Engineer: The binder covers a patch of loops, short helical stretches and strand residues, where nonpolar side chains lie among acidic ones. The target is a putative Zn-dependent hydrolase from Actinomycetota, or possibly one domain of it.

Target sequence: MTMRVTHFGHSCLLVETGAARVLLDPGTLSHGFEELEGLDAVLVTHAHPDHVDVERLPSLLDGNDGAVLRAEPGVAASLSESGLPALPLHPGESFDVAGVTTTAVGGRHALIHADVARIGNVGFLLSAEGEPTLFHPGDSYEATPEGVDVLAVPLNAPWAASKETVDFVRAVGAREGLLIHDGLLSPAGRAVYGGQVTTLGGLAVRPLDGTTPVEF

Starting binder: MSRRERRKRRRVAEMLRRIIELFERAMDKDDREERDLLKALKALLKEMKKNPDKPIPKRQIRFLLEQASELSPDNKELQKSIKKLEKFLDQ

The predicted pose of the binder on its target:
């Protein structure tokens, strides 16, 4: 069996593994996820709008028979208060849906600046019997869990320096990956930052071509 | 939405309200998982009542009911009410 991953820009991924379709981080810089069907779960790593588009999320959930919504605890609280019944997934906790086990790791967003309040962030490990394990870290390089086969690598943000990205990639030690958090990069920027991940990080980065699924 | 679908949605909301009452009565108010689930269940009920013409969010309901069942496995009245709602959703 193979895991399939579709990138909808920036940090939004559709992961199809086991019998599940799981959408991660449908944010404001991501496009094309709006018409997805058959979602079993929507996962949100943290509260920043580029990872959760609160204007598009309600209709997405309505179109997917109220797909399960799990999120970083702070986001889950906010979404529930706004009428989207989200259940938090705290670091260290796991849940199962349609043959996929999702585990939350981490707990806080990368430091942007001393004068910017630090919010929560959870990364998600998605695993299914006989298939690769994918790690989506959200916006943090702090958690480097073991057993990651496919790493989603955030490339560029005010909090991200390429030297730290490389150290993160090396620490996780996955053999394959794909690039995320690229919404602010020009094609040249993406090539430079992605090149550092491959040449210095040693990660075999699978190219993403629009919304064509990639098999792992 | 038809009259039949509105009646079904109202019935689901009534059954969900009962489940929330049973869960809240039995829960450990100091348990984080139970507090989080109660909040999500109440948000779901509120949304269903506020928006009576939307489709029944069956997948979300089933997921939250499963969580309630796992957190309160020895509560026979709750388990019976959960099973009743799950069967009703299949109709």
């Amino acid at each position: 069996m193979t895991m399939r991953v579709t990138h909808f820009g920036h940090s939004c991924l559709l992961v199809e593994t086991g019998a599940a379709r799981v959408l991660l981080d449908p944010g404001t810089l991501s496009h094309g996820f709006e018409e997805l069907e058959g979602l079993d779960a929507v996962l949100v790593t943290h509260a920043h709008p580029d990872h959760v588009d609160v204007e598009r999320l309600p209709s997405l959930l309505d179109g997917n028979d109220g797909a399960v919504l799990r999120a970083e605890p702070g986001v889950a609280a906010s979404l529930s208060e706004s009428g989207l019944p989200a259940l938090p997934l705290h670091p260290g906790e796991s849940f199962d849906v349609a043959g996929v086990t999702t585990t939350a790791v981490g707990g806080r967003h990368a430091l942007i600046h001393a004068d910017v309040a630090r919010i929560g962030n959870v990364g998600f490990l998605l695993s299914a019997e006989g298939e690769p394990t994918l790690f989506h870290p959200g916006d943090s390089y702090e958690a480097t869990p073991e057993g990651v086969d496919v790493l989603a690598v955030p490339l560029n943000a005010p909090w991200a320096a390429s030297k730290e990205t490389v150290d993160f990639v090396r620490a996780v030690g996955a053999r394959e990956g794909l690039l995320i958090h690229d919404g602010l990069l020009s094609p040249a920027g993406r090539a430079v930052y992605g090149g550092q991940v491959t040449t210095l990080g040693g990660l075999a980065v699978r190219p993403l071509d629009g919304t064509t699924p990639v098999e792992f | 939405m038809s009259r039949r679908e509105r009646r079904k949605r109202r019935r689901v909301a009534e059954m969900l309200r009962r489940i929330i009452e049973l869960f809240e009565r039995a829960m450990d108010k100091d348990d984080r998982e139970e507090r989080d689930l109660l909040k999500a269940l109440k948000a779901l009920l509120k949304e269903m009542k506020k928006n009576p013409d939307k489709p029944i969010p069956k997948r979300q309901i089933r997921f939250l009911l499963e969580q309630a069942s796992e957190l309160s496995p020895d509560n026979k009245e709750l388990q019976k009410s959960i099973k009743k709602l799950e069967k009703f959703l299949d109709q």

What are the comparisons based on?

Analyst: Every structure is computed, and each swap's effect is inferred from a modelled interface rather than measured.

Engineer: What does Glu33Arg do in the binder's second helix?

Analyst: Glu33 sits near a like charge, the target's Glu93. Predicted affinity increases with the swap, making this variant the running best. Arg33 only grazes Glu93, so the gain probably comes from removing repulsion.

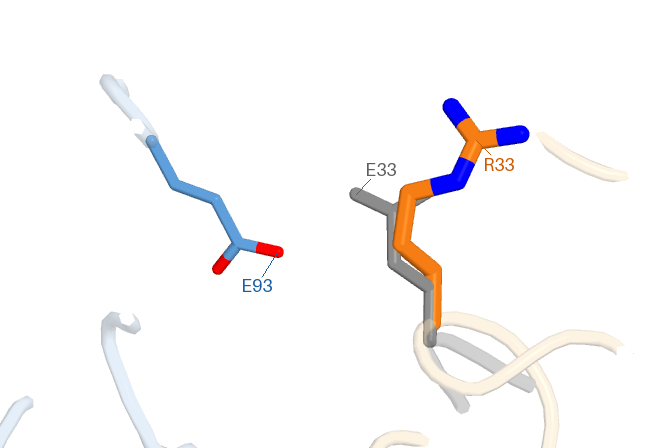
Glu33Arg is shown beside target Glu93, with the old side chain gray, the new one orange and the target residue blue. Dashes in these pictures mark polar contacts in a single prediction; the text counts only contacts that most of the models share.

Engineer: And Leu37Gln, a turn further along?

Analyst: Leu37 rests against the target's Leu87. The variant is a poorer predicted binder, so leucine stays. Gln37 hardly reaches Leu87, and a polar amide likely suits that nonpolar neighbour less well. Binder Ala40 now meets Leu87 and binder Arg59 gains a salt bridge to target Asp40, but these do not compensate.

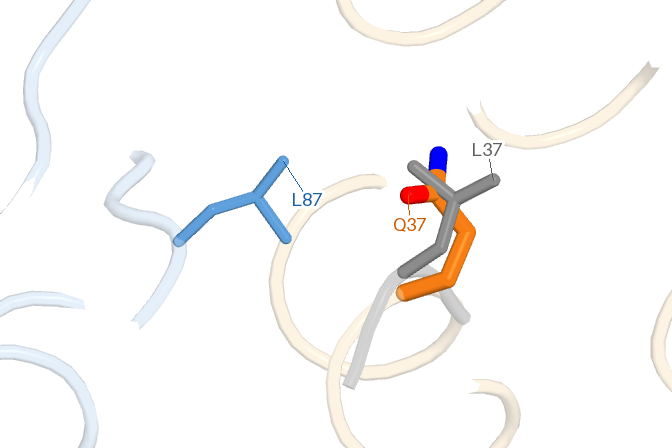
Leu37Gln is shown with target Leu87.

Engineer: What about Arg59Tyr, in the third helix?

Analyst: Arg59 contacts the target's Gly38 and Asp65, hydrogen bonds to the backbone of Leu39, and shares a backbone hydrogen bond with Asp65. The swap is predicted to be severely damaging and is dropped. The binder can no longer be placed reliably. A rigid, neutral ring probably cannot replace a flexible, positive hydrogen bond donor among these acidic loops.

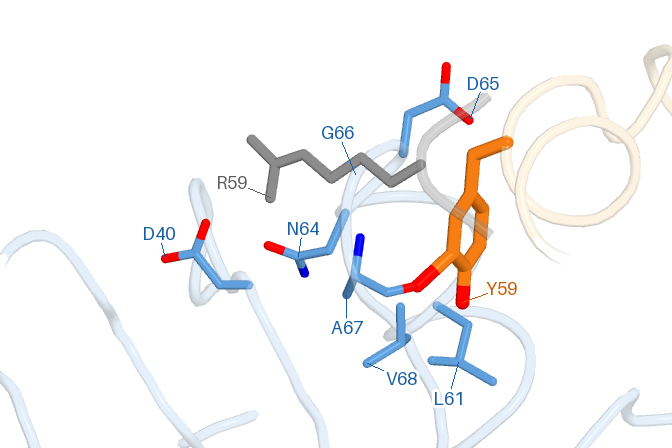
Arg59Tyr is shown among target residues including Asp40, Asn64, Asp65 and Ala67.

Engineer: How does Asn51Arg + Lys54Arg fare, in the loop between those helices?

Analyst: Asn51 has no consistent target contact, while Lys54 forms a salt bridge with target Asp62. Together the swaps give a better predicted binder, and both are carried forward. Arg54 keeps the bridge, and Arg51 has no steady partner. Binder Pro55 now touches Asp62, and binder Arg59 bridges to target Asp40. Extra positive charge may suit this acidic surface, but neither swap can be credited alone.

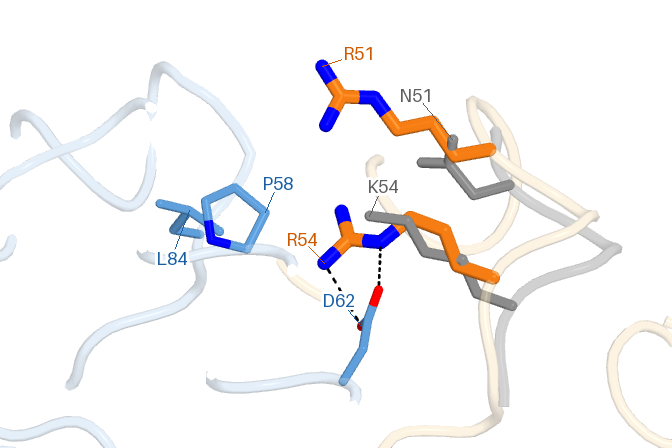
Asn51Arg + Lys54Arg is shown with target Pro58, Asp62 and Leu84.

Engineer: What happens with Leu37Arg + Arg54Ser?

Analyst: In the running best, Leu37 lightly brushes target Leu87, and Arg54 pairs with target Asp62. Predicted affinity decreases sharply, and neither swap is kept. No dependable binding arrangement emerges. Placing a charge beside a nonpolar residue could be responsible, as could removing the salt bridge, or both.

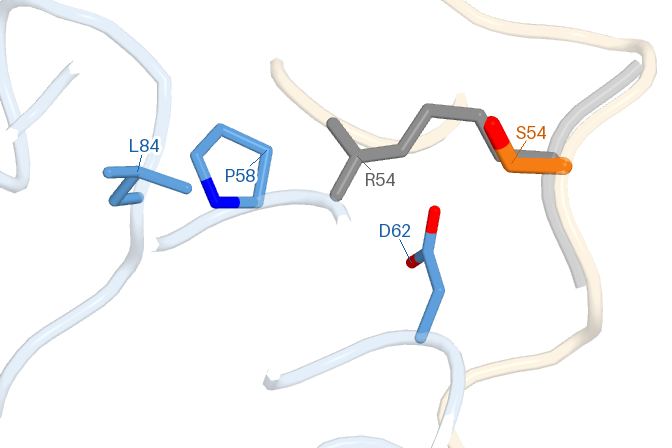
Arg54Ser is overlaid on the earlier design's pose near target Pro58, Asp62 and Leu84.

Engineer: And Asp36Asn + Leu44Ile, both in the second helix?

Analyst: Asp36 lies against target Pro88 and hydrogen bonds to His90, while Leu44 contacts target Pro85. This is a much poorer predicted binder, so the running best stands. Its placement on the target is uncertain. Asparagine removes a charge and alters hydrogen bonding, and isoleucine branches closer to the helix backbone. Either could matter, however conservative the swaps look.

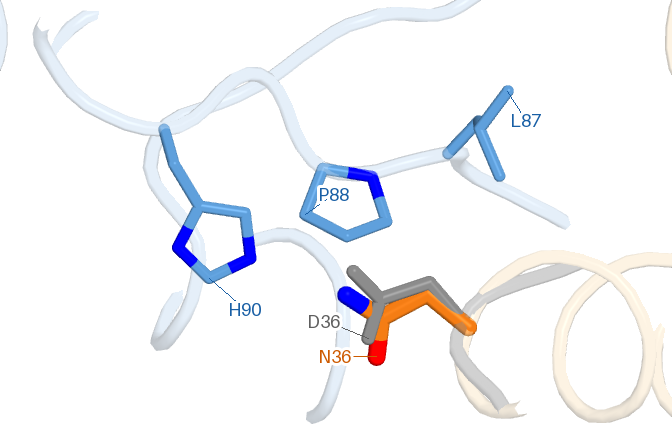
Asp36Asn is overlaid on the earlier design's pose near target Leu87, Pro88 and His90.

Engineer: What does Ala43Gly do in that helix?

Analyst: Ala43 sits against target Pro85. The swap is predicted to be tolerated, without a gain, so alanine stays. Gly43 makes only faint contact with the proline, suggesting that the methyl group contributes little.

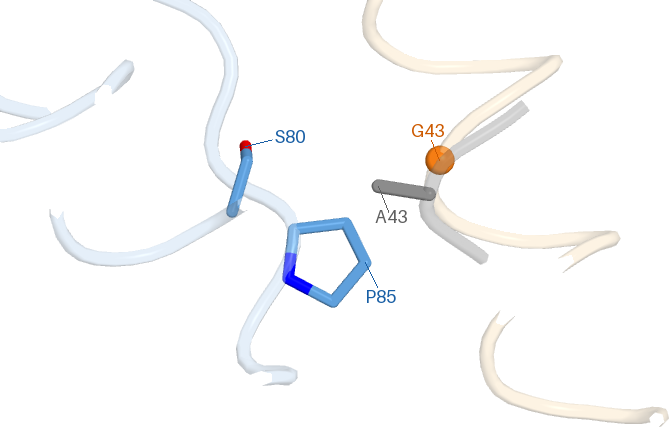
Ala43Gly is shown with target Ser80 and Pro85.

Engineer: How about Leu37Trp?

Analyst: Leu37 has just its light contact with target Leu87. Predicted affinity decreases steeply, and leucine is retained. Tryptophan also only skims Leu87, while binder Pro55, Lys58 and Arg59 lose contacts with target Asp62, Asp65 and Ala67, respectively. The bulky ring may shift the binder's seating. Taken with glutamine, this suggests that the position needs moderate size as well as nonpolar character.

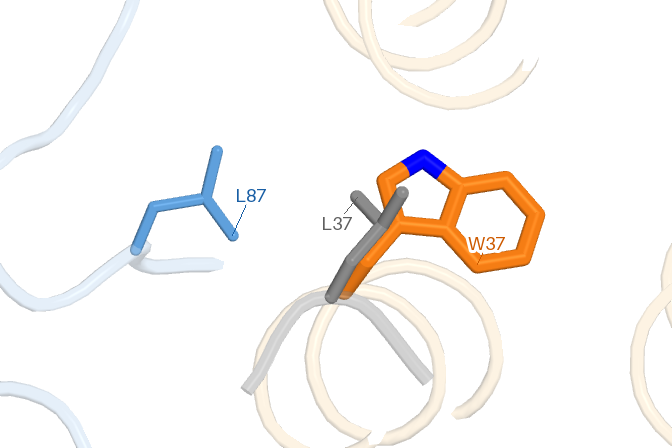
Leu37Trp is shown with target Leu87.

Engineer: What comes of Ala40Gly + Gln60Glu, one in each contacting helix?

Analyst: Ala40 grazes the target's Pro85, Ala86 and Leu87. Gln60 lies against Pro85, hydrogen bonds to its backbone, and shares a backbone hydrogen bond with target Gly66. The pair is predicted to be highly damaging and is discarded. The modelled complex is too uncertain to give contacts. Glycine may loosen the helix, and glutamate brings negative charge to an acidic surface while losing the amide's hydrogen bond donor. Their effects cannot be separated.

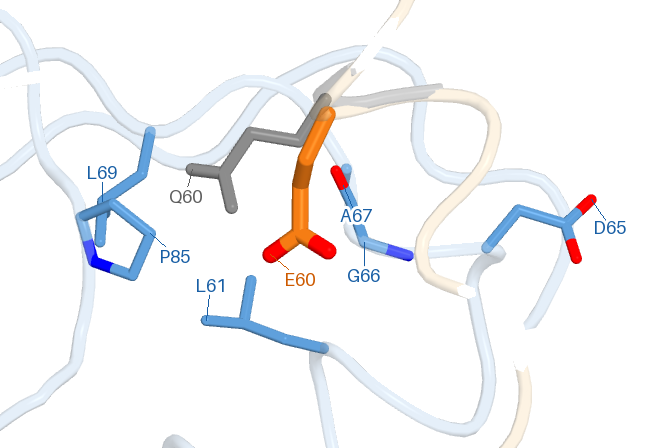
Gln60Glu is overlaid on the earlier design's pose near target Asp65, Gly66, Leu69 and Pro85.

Engineer: And Glu47Tyr, toward the end of the second helix?

Analyst: Glu47 touches target Gly83. The swap is predicted to be advantageous and joins the running best. Tyr47 lies against the target's Leu84 and Pro85 and hydrogen bonds to both the side chain and backbone of Asp62. Binder Arg51 now forms a salt bridge with Asp62, Arg54 settles against that residue, and Lys46 meets Gly83, although Pro55 and Arg59 each give up a contact. Tyrosine probably fits because its ring covers nonpolar surface while its hydroxyl reaches a polar partner.

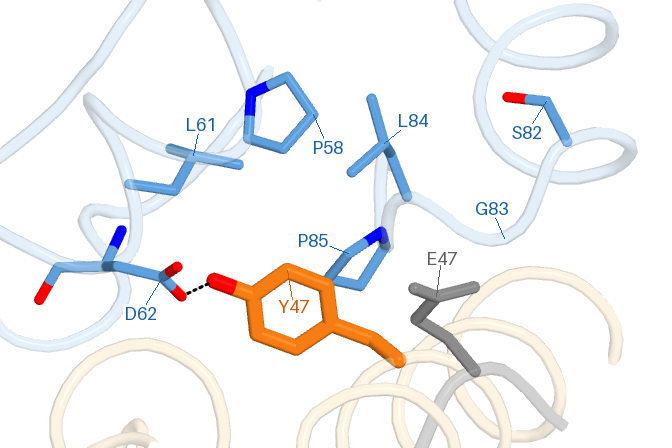
Glu47Tyr is shown among target residues including Asp62, Gly83, Leu84 and Pro85.

Engineer: What does Gln60Arg do?

Analyst: Gln60 still touches target Gly66 and Pro85 and hydrogen bonds to both backbones. The variant is a poorer predicted binder and is set aside. Arg60 bonds instead to the backbones of target Asn64 and Ala67 and contacts Asp65 and Pro85. Binder Arg59 loses its hydrogen bonds to target Leu39 and Asp65, and Arg54 trades its salt bridge for a bond to the Asp62 backbone. The new contacts seem to come at the expense of established ones.

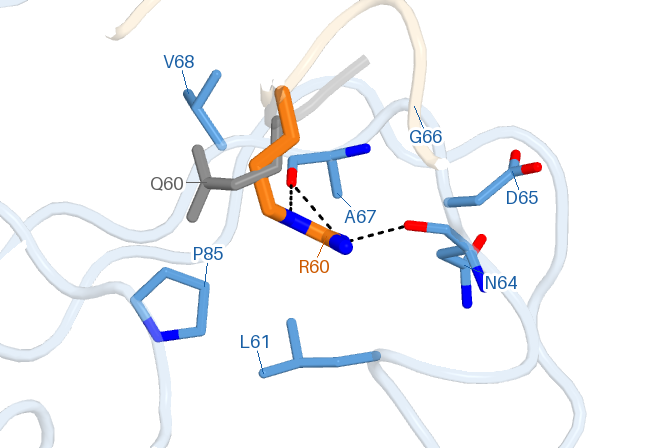
Gln60Arg is shown among target residues including Asn64, Asp65, Ala67 and Pro85.

Engineer: How does Ala43Gly fare with Tyr47 present?

Analyst: Ala43 now contacts the target's Ser80, Gly83 and Pro85. Predicted affinity is essentially unchanged, and alanine remains. Glycine only brushes those residues and Leu84, and binder Phe63 loses contact with target Phe95, apparently at little cost.

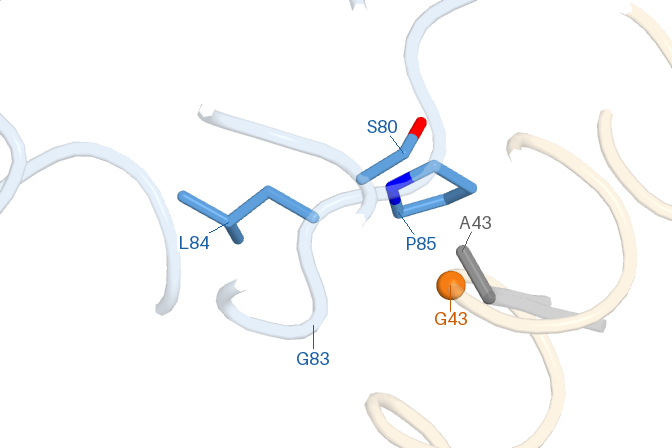
Ala43Gly is shown with target Ser80, Gly83, Leu84 and Pro85.

Engineer: What about Gln60Met?

Analyst: Gln60 lies against target Gly66 and Pro85, hydrogen bonded to each backbone. Predicted affinity increases, and this variant becomes the running best. Met60 keeps both contacts and the backbone bond to Gly66, gives up the bond to Pro85, and reaches target Leu69. Nonpolar contact likely repays the lost bond. A preference for an uncharged, flexible side chain would also fit the arginine and glutamate variants.

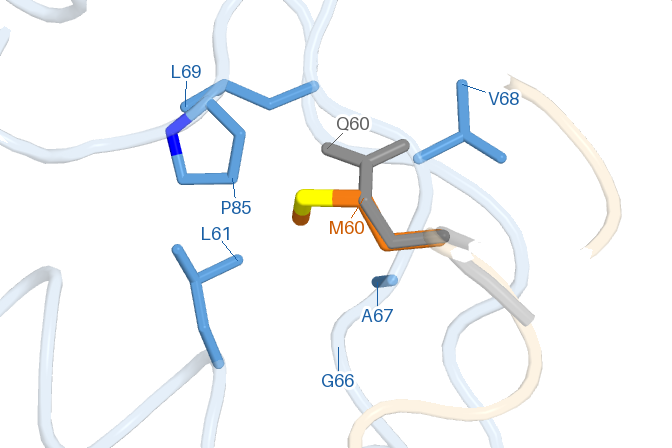
Gln60Met is shown among target residues including Gly66, Leu69 and Pro85.

Engineer: And Leu64Ile, a turn along the third helix?

Analyst: Leu64 rests on target Leu87. Predicted affinity decreases, so leucine stays. Ile64 makes only glancing contact with Pro85 and Leu87. Binder Asp36 and Lys58 lose their hydrogen bonds to target His90 and Asp65, and Arg51 leaves target Pro58. Since the two side chains are isomers, shape is the likely cause.

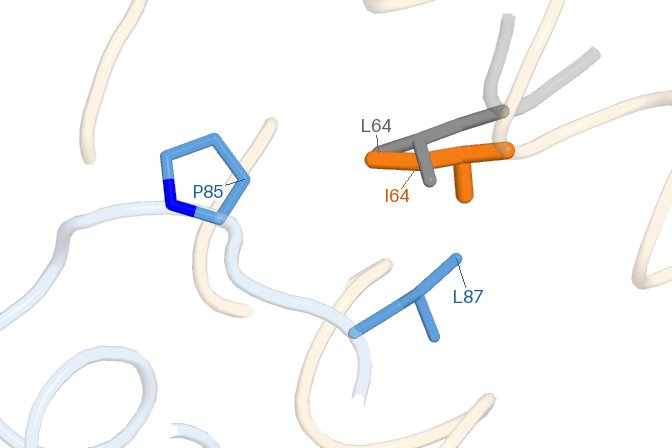
Leu64Ile is shown with target Pro85 and Leu87.

Engineer: What does Ala43Gly do alongside Met60?

Analyst: Ala43 still meets the target's Ser80, Gly83 and Pro85. The variant is neither a better nor a poorer predicted binder, and it is not adopted. Those contacts become faint, binder Arg59 loses its bond to target Leu39, and Phe63 parts from target Phe95. The contacts do not explain why these losses cost so little.

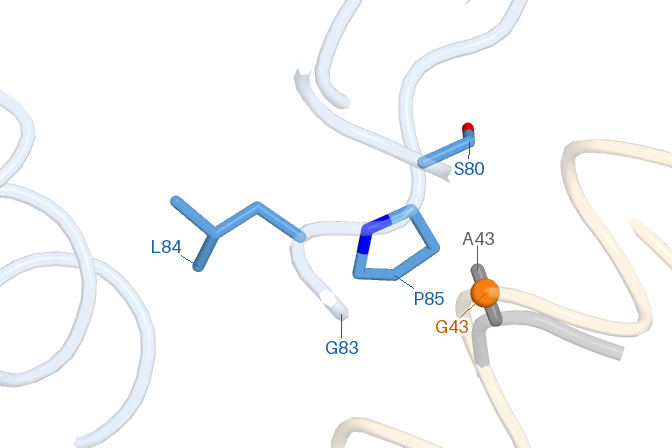
Ala43Gly is shown beside target Ser80, Gly83, Leu84 and Pro85.

Engineer: Which design is best overall?

Analyst: The one carrying Glu33Arg + Glu47Tyr + Asn51Arg + Lys54Arg + Gln60Met. It is a far better predicted binder than the start, with a confidently modelled interface.

Final binder: MSRRERRKRRRVAEMLRRIIELFERAMDKDDRRERDLLKALKALLKYMKKRPDRPIPKRMIRFLLEQASELSPDNKELQKSIKKLEKFLDQ

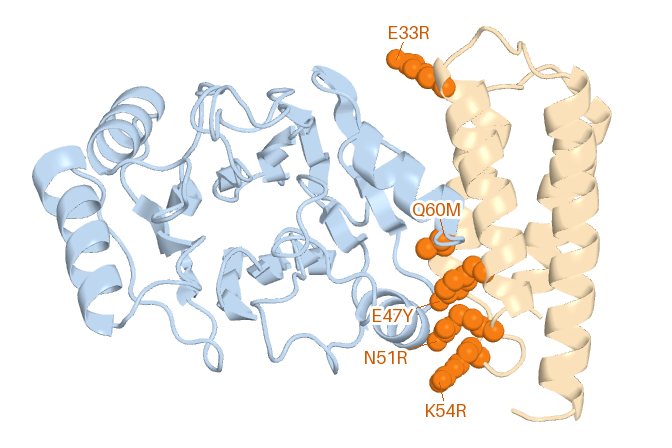
The final complex is shown with the target pale blue, the binder pale orange and the changed side chains as orange spheres.

Engineer: So what does this target want from a binder?

Analyst: The predictions favor a nonpolar centre with charged and polar partners around it. Binder Leu37, Phe63 and Leu64 cover target Leu87, while Met60 spans target Leu69 and Pro85. Binder position 47 suits an aromatic ring with a hydroxyl that reaches target Asp62. Around these, the predictions favor arginine at binder position 59, facing target Asp40 and nearby backbone, and positive side chains at 51 and 54, facing Asp62. Binder Asp36, Ala40 and Leu44 seem worth keeping, though the evidence comes only from paired swaps, and position 43 accepts alanine or glycine.

On the binder, the predictions argue against glutamate at 33, a polar or bulky residue at 37, tyrosine at 59, charge at 60, and branching close to the backbone at 64.